A histidine on a surface loop marks one end of the binding site on our target, a bacterial UBC core domain-containing protein. Beside it lie two helices that present a hydrophobic patch bordered by polar and charged side chains. The starting design is a 69-residue minibinder that meets this surface mainly with its first two helices. All structures and binding effects described here are computed predictions, with no measurement behind them.

Target sequence: MTPEVEIAIAELKQVFAEHKIDVDPEDQGGAYVVVHDLGIGERYTPSQTWVGFTINFQYPRSDVYPHFIDPDIHRFDGAGFGQGISGPINWHNRNAIQISRRSNHWNPTHDTAAIKLLKVLEWIRKQ

Starting binder: DDEEEDKKIFTRAVAYAAYRQIKKSGKKLTVERVLKKALKYARYFGMNINNFNEKDIEEVIKKILKKDQ

In silico complex, binder last:
């Protein structure tokens, strides 16, 4: 992993300290990351999911997206998912639903993988 | 319950982001300087979790700086 990706992993572990985090190095210097047992709100059943994402070797120059969640997640009201959610798809040997939330103004100086994950979680909860 | 967890995660996220930026800048790491940056991040990032508490952020920063020093 690149030094910048290692810093991102350390920050994720500090920020999401109560959650198990799986990390697999990616061949070019990035990482595959899974953060477990994240709450996505009462609009969904189950209301918790793992969230997976790849940190690209160019991070922090690159945005962190898409994200992936447990494909068994459903809206409890039976409605379909809205725009930006697709699948199922295979990601890093996992069957998953893809969440595509590209940042409009990714700022390499300020934006972090941990903050991005929080933004995606807040977005999921509103859908 | 979930709201309280989100608040803790957000508090740590802005505190660590601010700490890293101040450390990278080479400026002296003080609670006041890191807190000022963290509050800017909280306002920038926390549109949907604007229930952050300045004192909670400050306490996380104090813990970070204690371990660093």
């Amino acid at each position: 992993m690149t030094p910048e990706v290692e810093i991102a992993i350390a920050e994720l572990k500090q920020v999401f300290a109560e959650h198990k985090i799986d990390v697999d190095p990616e061949d070019q210097g990035g990482a595959y990351v899974v953060v477990h047992d994240l709450g996505i709100g009462e609009r969904y059943t189950p209301s918790q999911t793992w969230v997976g994402f790849t940190i690209n070797f160019q991070y922090p120059r690159s945005d962190v997206y898409p994200h992936f969640i447990d494909p068994d997640i459903h809206r409890f009201d039976g409605a379909g998912f809205g725009q930006g959610i697709s699948g199922p798809i295979n990601w890093h040997n996992r069957n998953a639903i893809q969440i595509s939330r590209r940042s409009n103004h990714w700022n390499p100086t300020h934006d972090t993988a941990a903050i991005k994950l929080l933004k995606v979680l807040e977005w999921i909860r509103k859908q | 319950d979930d709201e309280e967890e989100d608040k803790k995660i957000f508090t740590r996220a802005v505190a660590y982001a601010a700490y890293r930026q101040i450390k990278k800048s080479g400026k002296k790491l003080t609670v006041e300087r890191v807190l000022k940056k963290a509050l800017k991040y909280a306002r920038y990032f926390g549109m949907n979790i604007n229930n952050f508490n300045e004192k909670d952020i400050e306490e996380v920063i104090k813990k970070i700086l204690k371990k660093d020093q």

Each mutant makes one replacement in the current lead, meaning the best binder so far, and is judged against it.

## Mutant 1: R12Y

R12, on binder helix 1, forms a salt bridge with target E18, rests on target V15 and hydrogen-bonds to the target backbone at Q14 and V15. Tyrosine here is predicted to weaken affinity greatly. The mutant cannot be placed reliably on the target, probably because a neutral ring cannot supply arginine's charge and multiple hydrogen bonds. R12 stays.

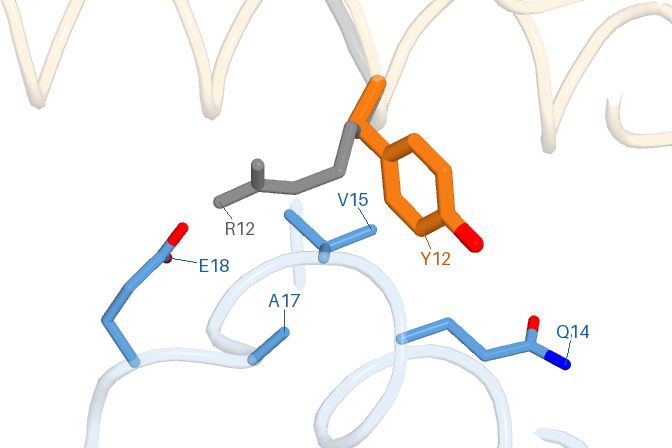
R12Y laid onto the earlier design's pose, with the old side chain gray, the new one orange and target Q14, V15, A17 and E18 blue. Throughout, dashed lines are the polar contacts of just the one model drawn; the description keeps to bonds found in a majority of the models.

## Mutant 2: Y41P

Y41, on binder helix 2, leans against the target's loop histidine, H110. With the current lead as the baseline, Y41P keeps predicted affinity about level. Proline makes no lasting target contact, and binder F45 also loses touch with H110. The tyrosine ring seems dispensable, but with no gain the replacement is set aside.

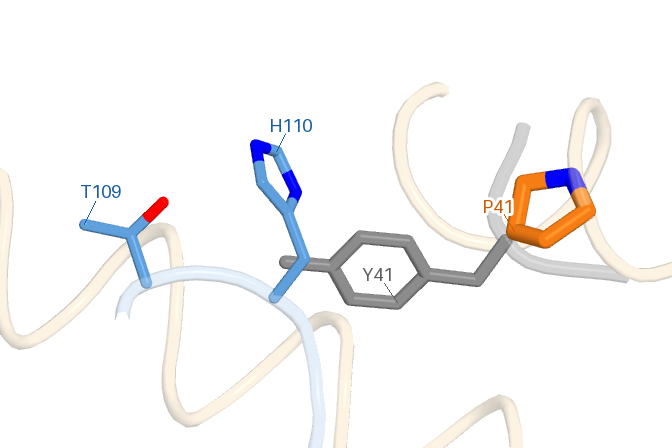
Y41P beside target T109 and H110.

## Mutant 3: I9Y

I9, on binder helix 1, sits against the target's hydrophobic F16 and L118. When introduced into this binder, I9Y improves modelled binding. Tyrosine keeps both contacts, reaches target V15 and H19, and takes over a hydrogen bond to H19 from binder E5. Binder K8 also gains a salt bridge with target E18. A longer side chain with a polar tip likely suits a hydrophobic patch that has a histidine at its rim. This mutant becomes the current lead.

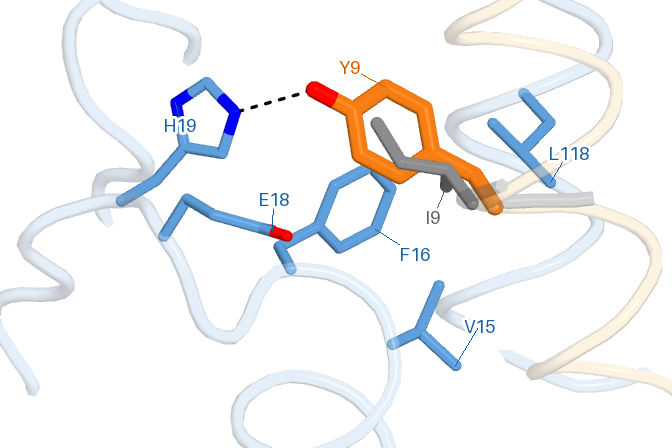
I9Y among target V15, F16, E18, H19 and L118.

## Mutant 4: A13K

The methyl group of A13, on binder helix 1, nestles against target V15 and I115. The A13K mutant's affinity is expected to sink far below that of the current lead. No dependable bound arrangement emerges, suggesting that this close hydrophobic contact has no room for a long, charged side chain. Alanine is retained.

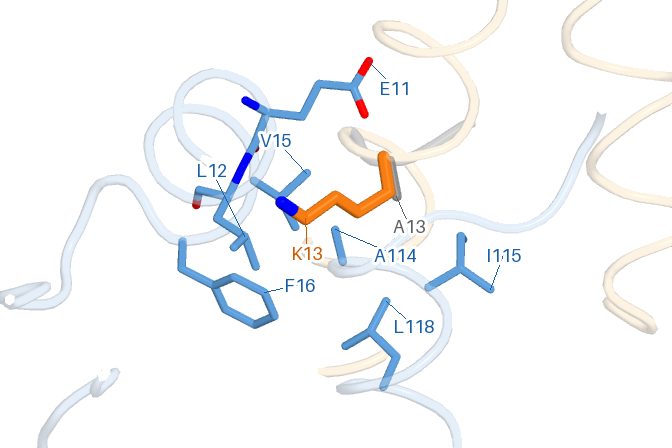
A13K laid onto the earlier design's pose, near target V15, F16, I115 and L118.

## Mutant 5: Y9M

Back on helix 1, binder Y9 touches target V15, F16, H19 and L118 and hydrogen-bonds to H19. Our model estimates that Y9M diminishes binding. Methionine covers the three hydrophobic residues but misses H19, which pairs with binder E5 again, and binder K8 loses its salt bridge. Hydrophobic contact alone apparently falls short, so Y9 remains.

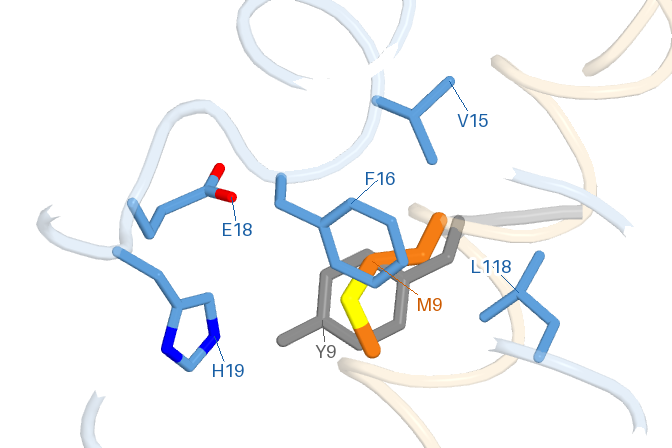
Y9M with target V15, F16, E18, H19 and L118.

## Mutant 6: Y9Q

Glutamine now replaces the same binder tyrosine, which spans the hydrophobic patch and target H19. The prediction for Y9Q is much weaker affinity, and the mutant is dropped. Its position on the target is uncertain. Glutamine can form hydrogen bonds, but it may offer too little nonpolar surface for the patch.

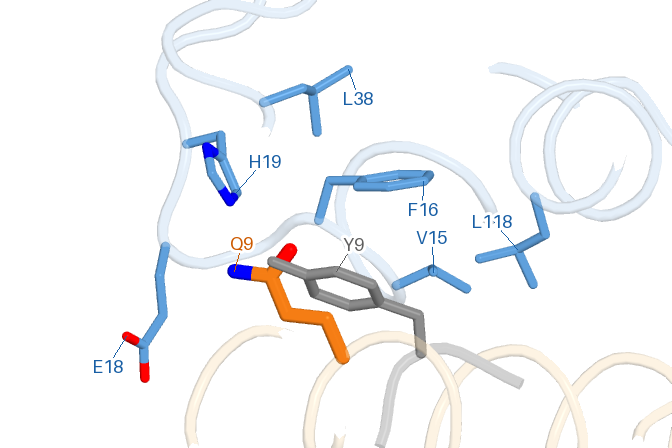
Y9Q near target V15, F16, H19 and L118.

## Mutant 7: F45H

F45, on binder helix 2, lies against target H110, D111, I115 and K119. Relative to the current lead, F45H raises computed affinity. Histidine fills the same spot and adds hydrogen bonds to target K119 and to both the side chain and backbone of H110. Elsewhere, binder Y16 gains a hydrogen bond to target Q14, and binder Q21 meets target T109. A polar ring probably matches these largely polar neighbours better. The current lead is now I9Y+F45H.

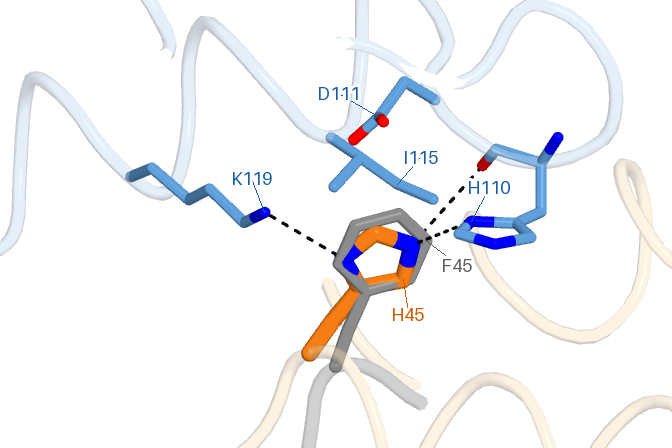
F45H among target H110, D111, I115 and K119.

## Mutant 8: F10V

F10, on binder helix 1, only grazes target L118. In this binder, F10V is predicted to impair binding, and it is not adopted. Valine grazes L118 too, so direct contact does not explain the loss. Several contacts shift elsewhere, hinting that the ring helps hold the binder's own helices in place.

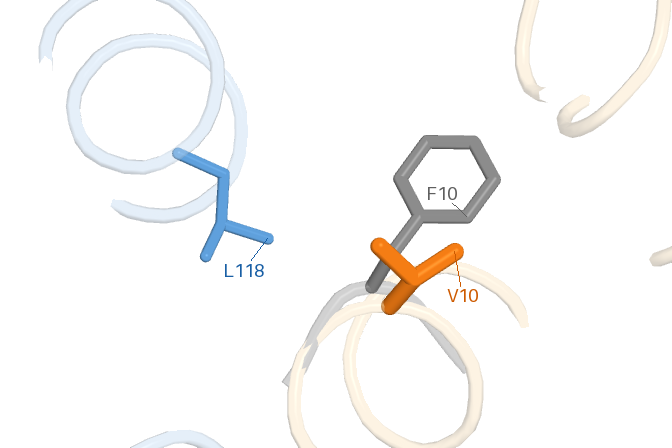
F10V next to target L118.

## Mutant 9: Y9K

Lysine takes the place of binder Y9, the helix 1 residue contacting target V15, F16, H19 and L118. The Y9K mutant's affinity is expected to stay roughly level with the current lead. Lysine preserves those contacts and the hydrogen bond to H19. Its long hydrocarbon stem and polar tip plausibly do both of tyrosine's jobs, whereas methionine lacks the tip and glutamine has a shorter stem. The current lead keeps Y9.

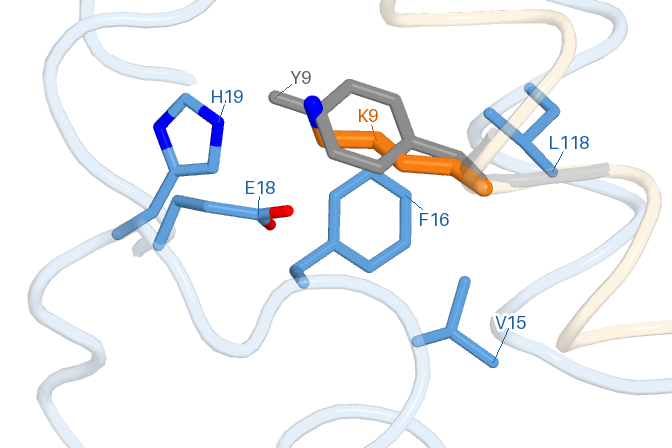
Y9K with target V15, F16, E18, H19 and L118.

## Mutant 10: H45M

H45, on binder helix 2, hydrogen-bonds to target H110 and K119 while touching D111 and I115. The model estimates that H45M sharply diminishes binding. Methionine retains only the I115 contact, and losing the polar network is the likely cost. Histidine stays.

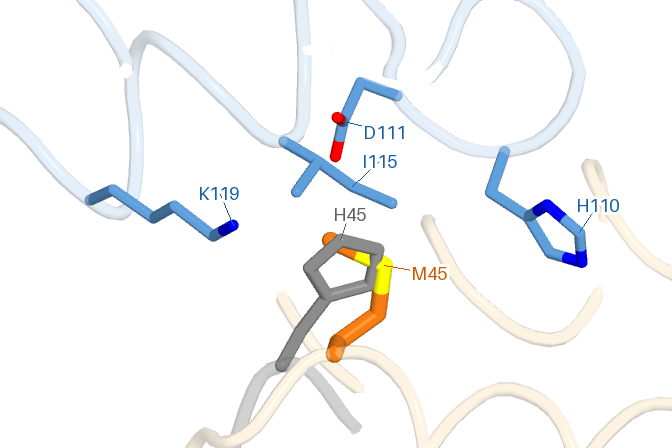
H45M beside target H110, D111, I115 and K119.

## Mutant 11: R12A

On helix 1, binder R12 pairs with target E18 and engages target V15 through packing and a backbone hydrogen bond. Trimming it to alanine greatly weakens predicted affinity. A12 still touches V15, but both polar interactions vanish. Together with R12Y, this suggests that arginine's charged head is what counts, and R12 is kept.

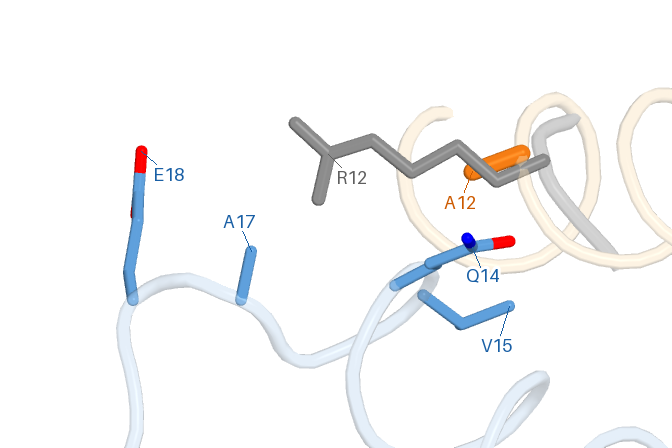
R12A near target Q14, V15, A17 and E18.

## Mutant 12: Y16E

Y16, on binder helix 1, lies along target Q14 and hydrogen-bonds to it. Against the current lead, Y16E lowers modelled affinity steeply and is discarded. No trustworthy complex is obtained. Glutamate gives up the broad ring and may also be repelled by nearby target E11.

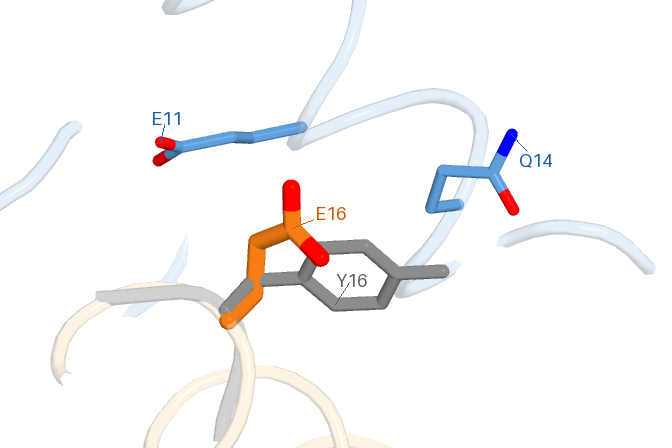
Y16E laid onto the earlier design's pose, beside target E11 and Q14.

## Mutant 13: K8I

K8, on binder helix 1, forms a salt bridge with target E18. Introducing K8I has essentially no effect on predicted binding. Isoleucine makes no persistent target contact, so the bridge appears expendable, perhaps because binder R12 already pairs with E18. The current lead is unchanged.

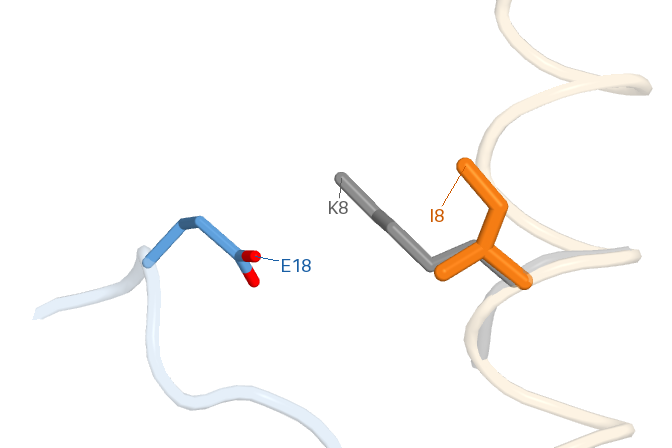
K8I next to target E18.

## Mutant 14: Y44L

Y44, on binder helix 2, rests against target H110. The Y44L mutant's computed affinity stays close to that of the current lead. Leucine makes the same contact, implying that an aromatic ring is optional here. The replacement is not carried forward.

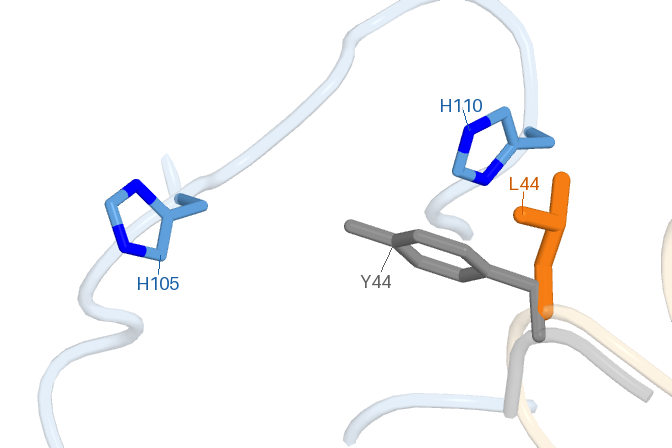
Y44L with target H105 and H110.

## Mutant 15: H45R

Arginine replaces binder H45, which sits against target D111 and I115 and hydrogen-bonds to H110 and K119. Our model estimates a large drop in binding. Arginine keeps the bond to the H110 backbone and even gains a salt bridge with D111, but it puts positive charge next to K119. Binder Y16 and Q21 also lose hydrogen bonds to the target. Repulsion and extra length probably outweigh the new bridge, so H45 remains.

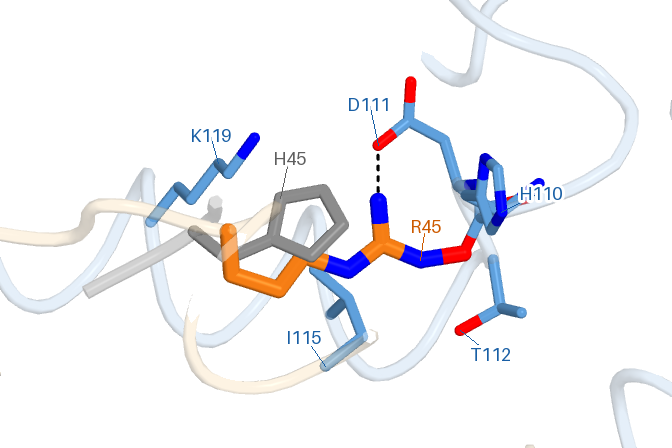
H45R among target H110, D111, T112, I115 and K119.

## Mutant 16: K8Y

Tyrosine goes in for binder K8, a helix 1 salt-bridge partner of target E18. K8Y is predicted to weaken affinity severely and is rejected. The tyrosine presses on E18 and hydrogen-bonds to it, while binder R12 loses its own bridge to that residue. Since K8I shows little cost from removing lysine, the likelier problem is the ring disrupting the R12 pairing.

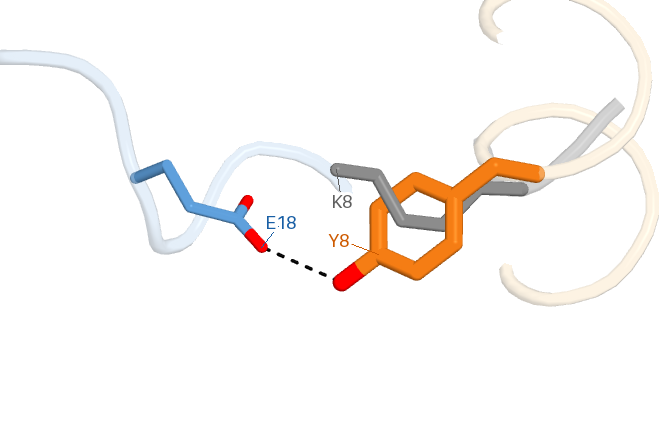
K8Y beside target E18.

## Mutant 17: H45T

Threonine is tried at binder H45, the helix 2 hydrogen-bond partner of target H110 and K119. With the current lead as the baseline, H45T lowers expected affinity. Threonine touches target I115 and bonds to K119 through its own backbone, but seems too short to reach H110 and D111. That remaining bond may explain why the loss is milder than with methionine or arginine. Histidine is retained.

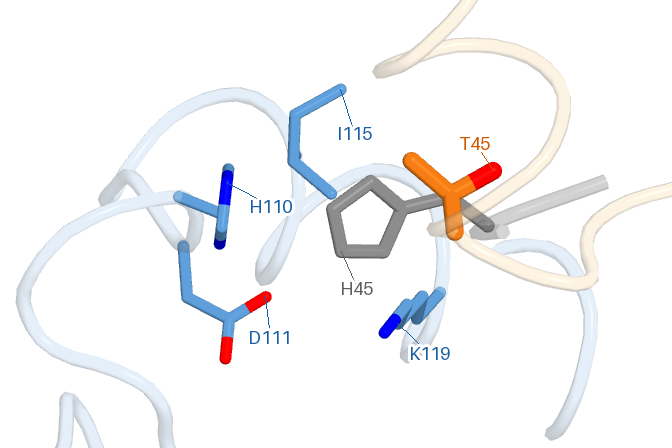
H45T with target H110, D111, I115 and K119.

## Mutant 18: A17G

A17, on binder helix 1, just brushes target T112. In this binder, A17G leaves modelled binding about the same. Glycine has no stable target contact, and neighbouring contacts rearrange. The methyl group seems to add little, though the current lead keeps it.

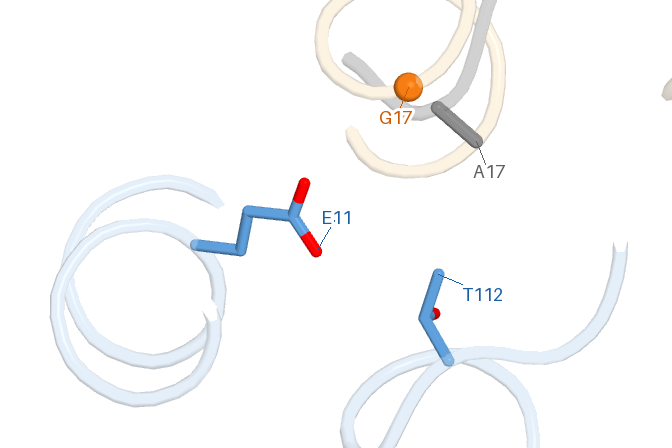
A17G near target E11 and T112.

## Mutant 19: Y41L

Leucine replaces Y41, which lies on binder helix 2 against target H110. The Y41L mutant's affinity is predicted to rise above that of the current lead, and the replacement is kept. Leucine maintains the H110 contact, while binder R20 gains contact with target I7 and binder Q21 loses its packing against target T109. These changes do not clearly explain the gain. A compact side chain may let the binder settle better while still touching H110, which proline does not.

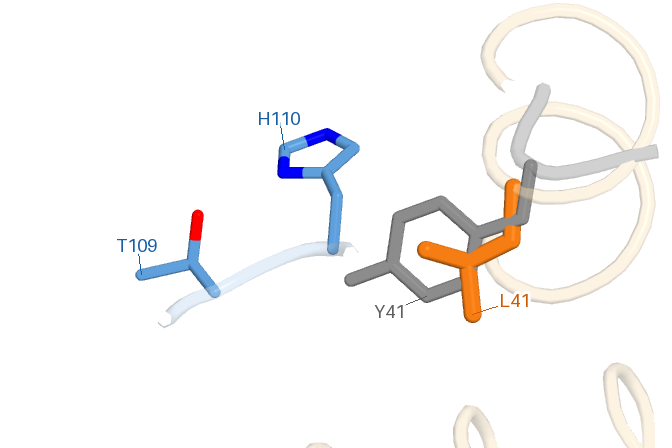
Y41L beside target T109 and H110.

## The resulting design

The best design overall is I9Y+F45H+Y41L. It is predicted to bind far better than the starting binder, and its interface is modelled with confidence.

Final binder: DDEEEDKKYFTRAVAYAAYRQIKKSGKKLTVERVLKKALKLARYHGMNINNFNEKDIEEVIKKILKKDQ

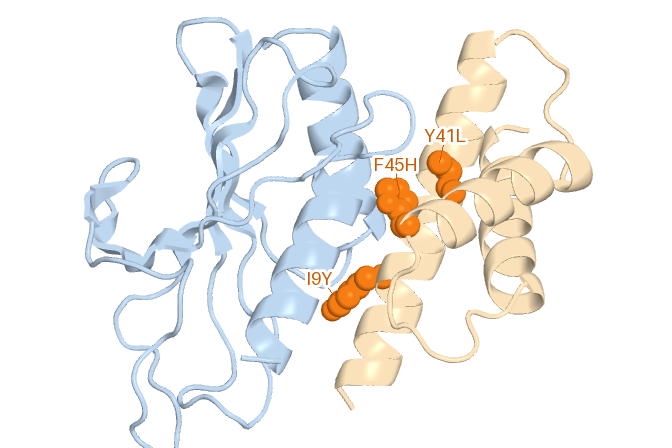
The whole final complex, with the target pale blue, the binder pale orange and side chains that differ from the start as orange spheres.

## What this target wants from a binder

The predictions favor a helix laid across the target's V15, F16, I115 and L118, anchored by binder positions 9, 12, 13 and 16. Position 9 does best with a long nonpolar body and a tip that hydrogen-bonds to target H19, as tyrosine and lysine provide. Position 12 favors arginine, which engages both target E18 and the nearby backbone. Small alanine suits position 13, and tyrosine suits position 16 against target Q14, although each is compared with only one alternative.

On binder helix 2, the predictions favor histidine at position 45, linking target H110 and K119, and leucine at position 41 against H110. Binder positions 17 and 44 tolerate the replacements tried, while F10 is worth keeping despite its slight target contact.

They disfavor a long, charged residue at binder position 13, an acid at 16, and an arginine at 45 beside target K119. They also penalize side chains at 9, 12 or 45 that give up the polar contacts, and a bulky ring at 8 that competes with binder R12 for target E18. In these models, a new contact pays only if the important ones around it survive.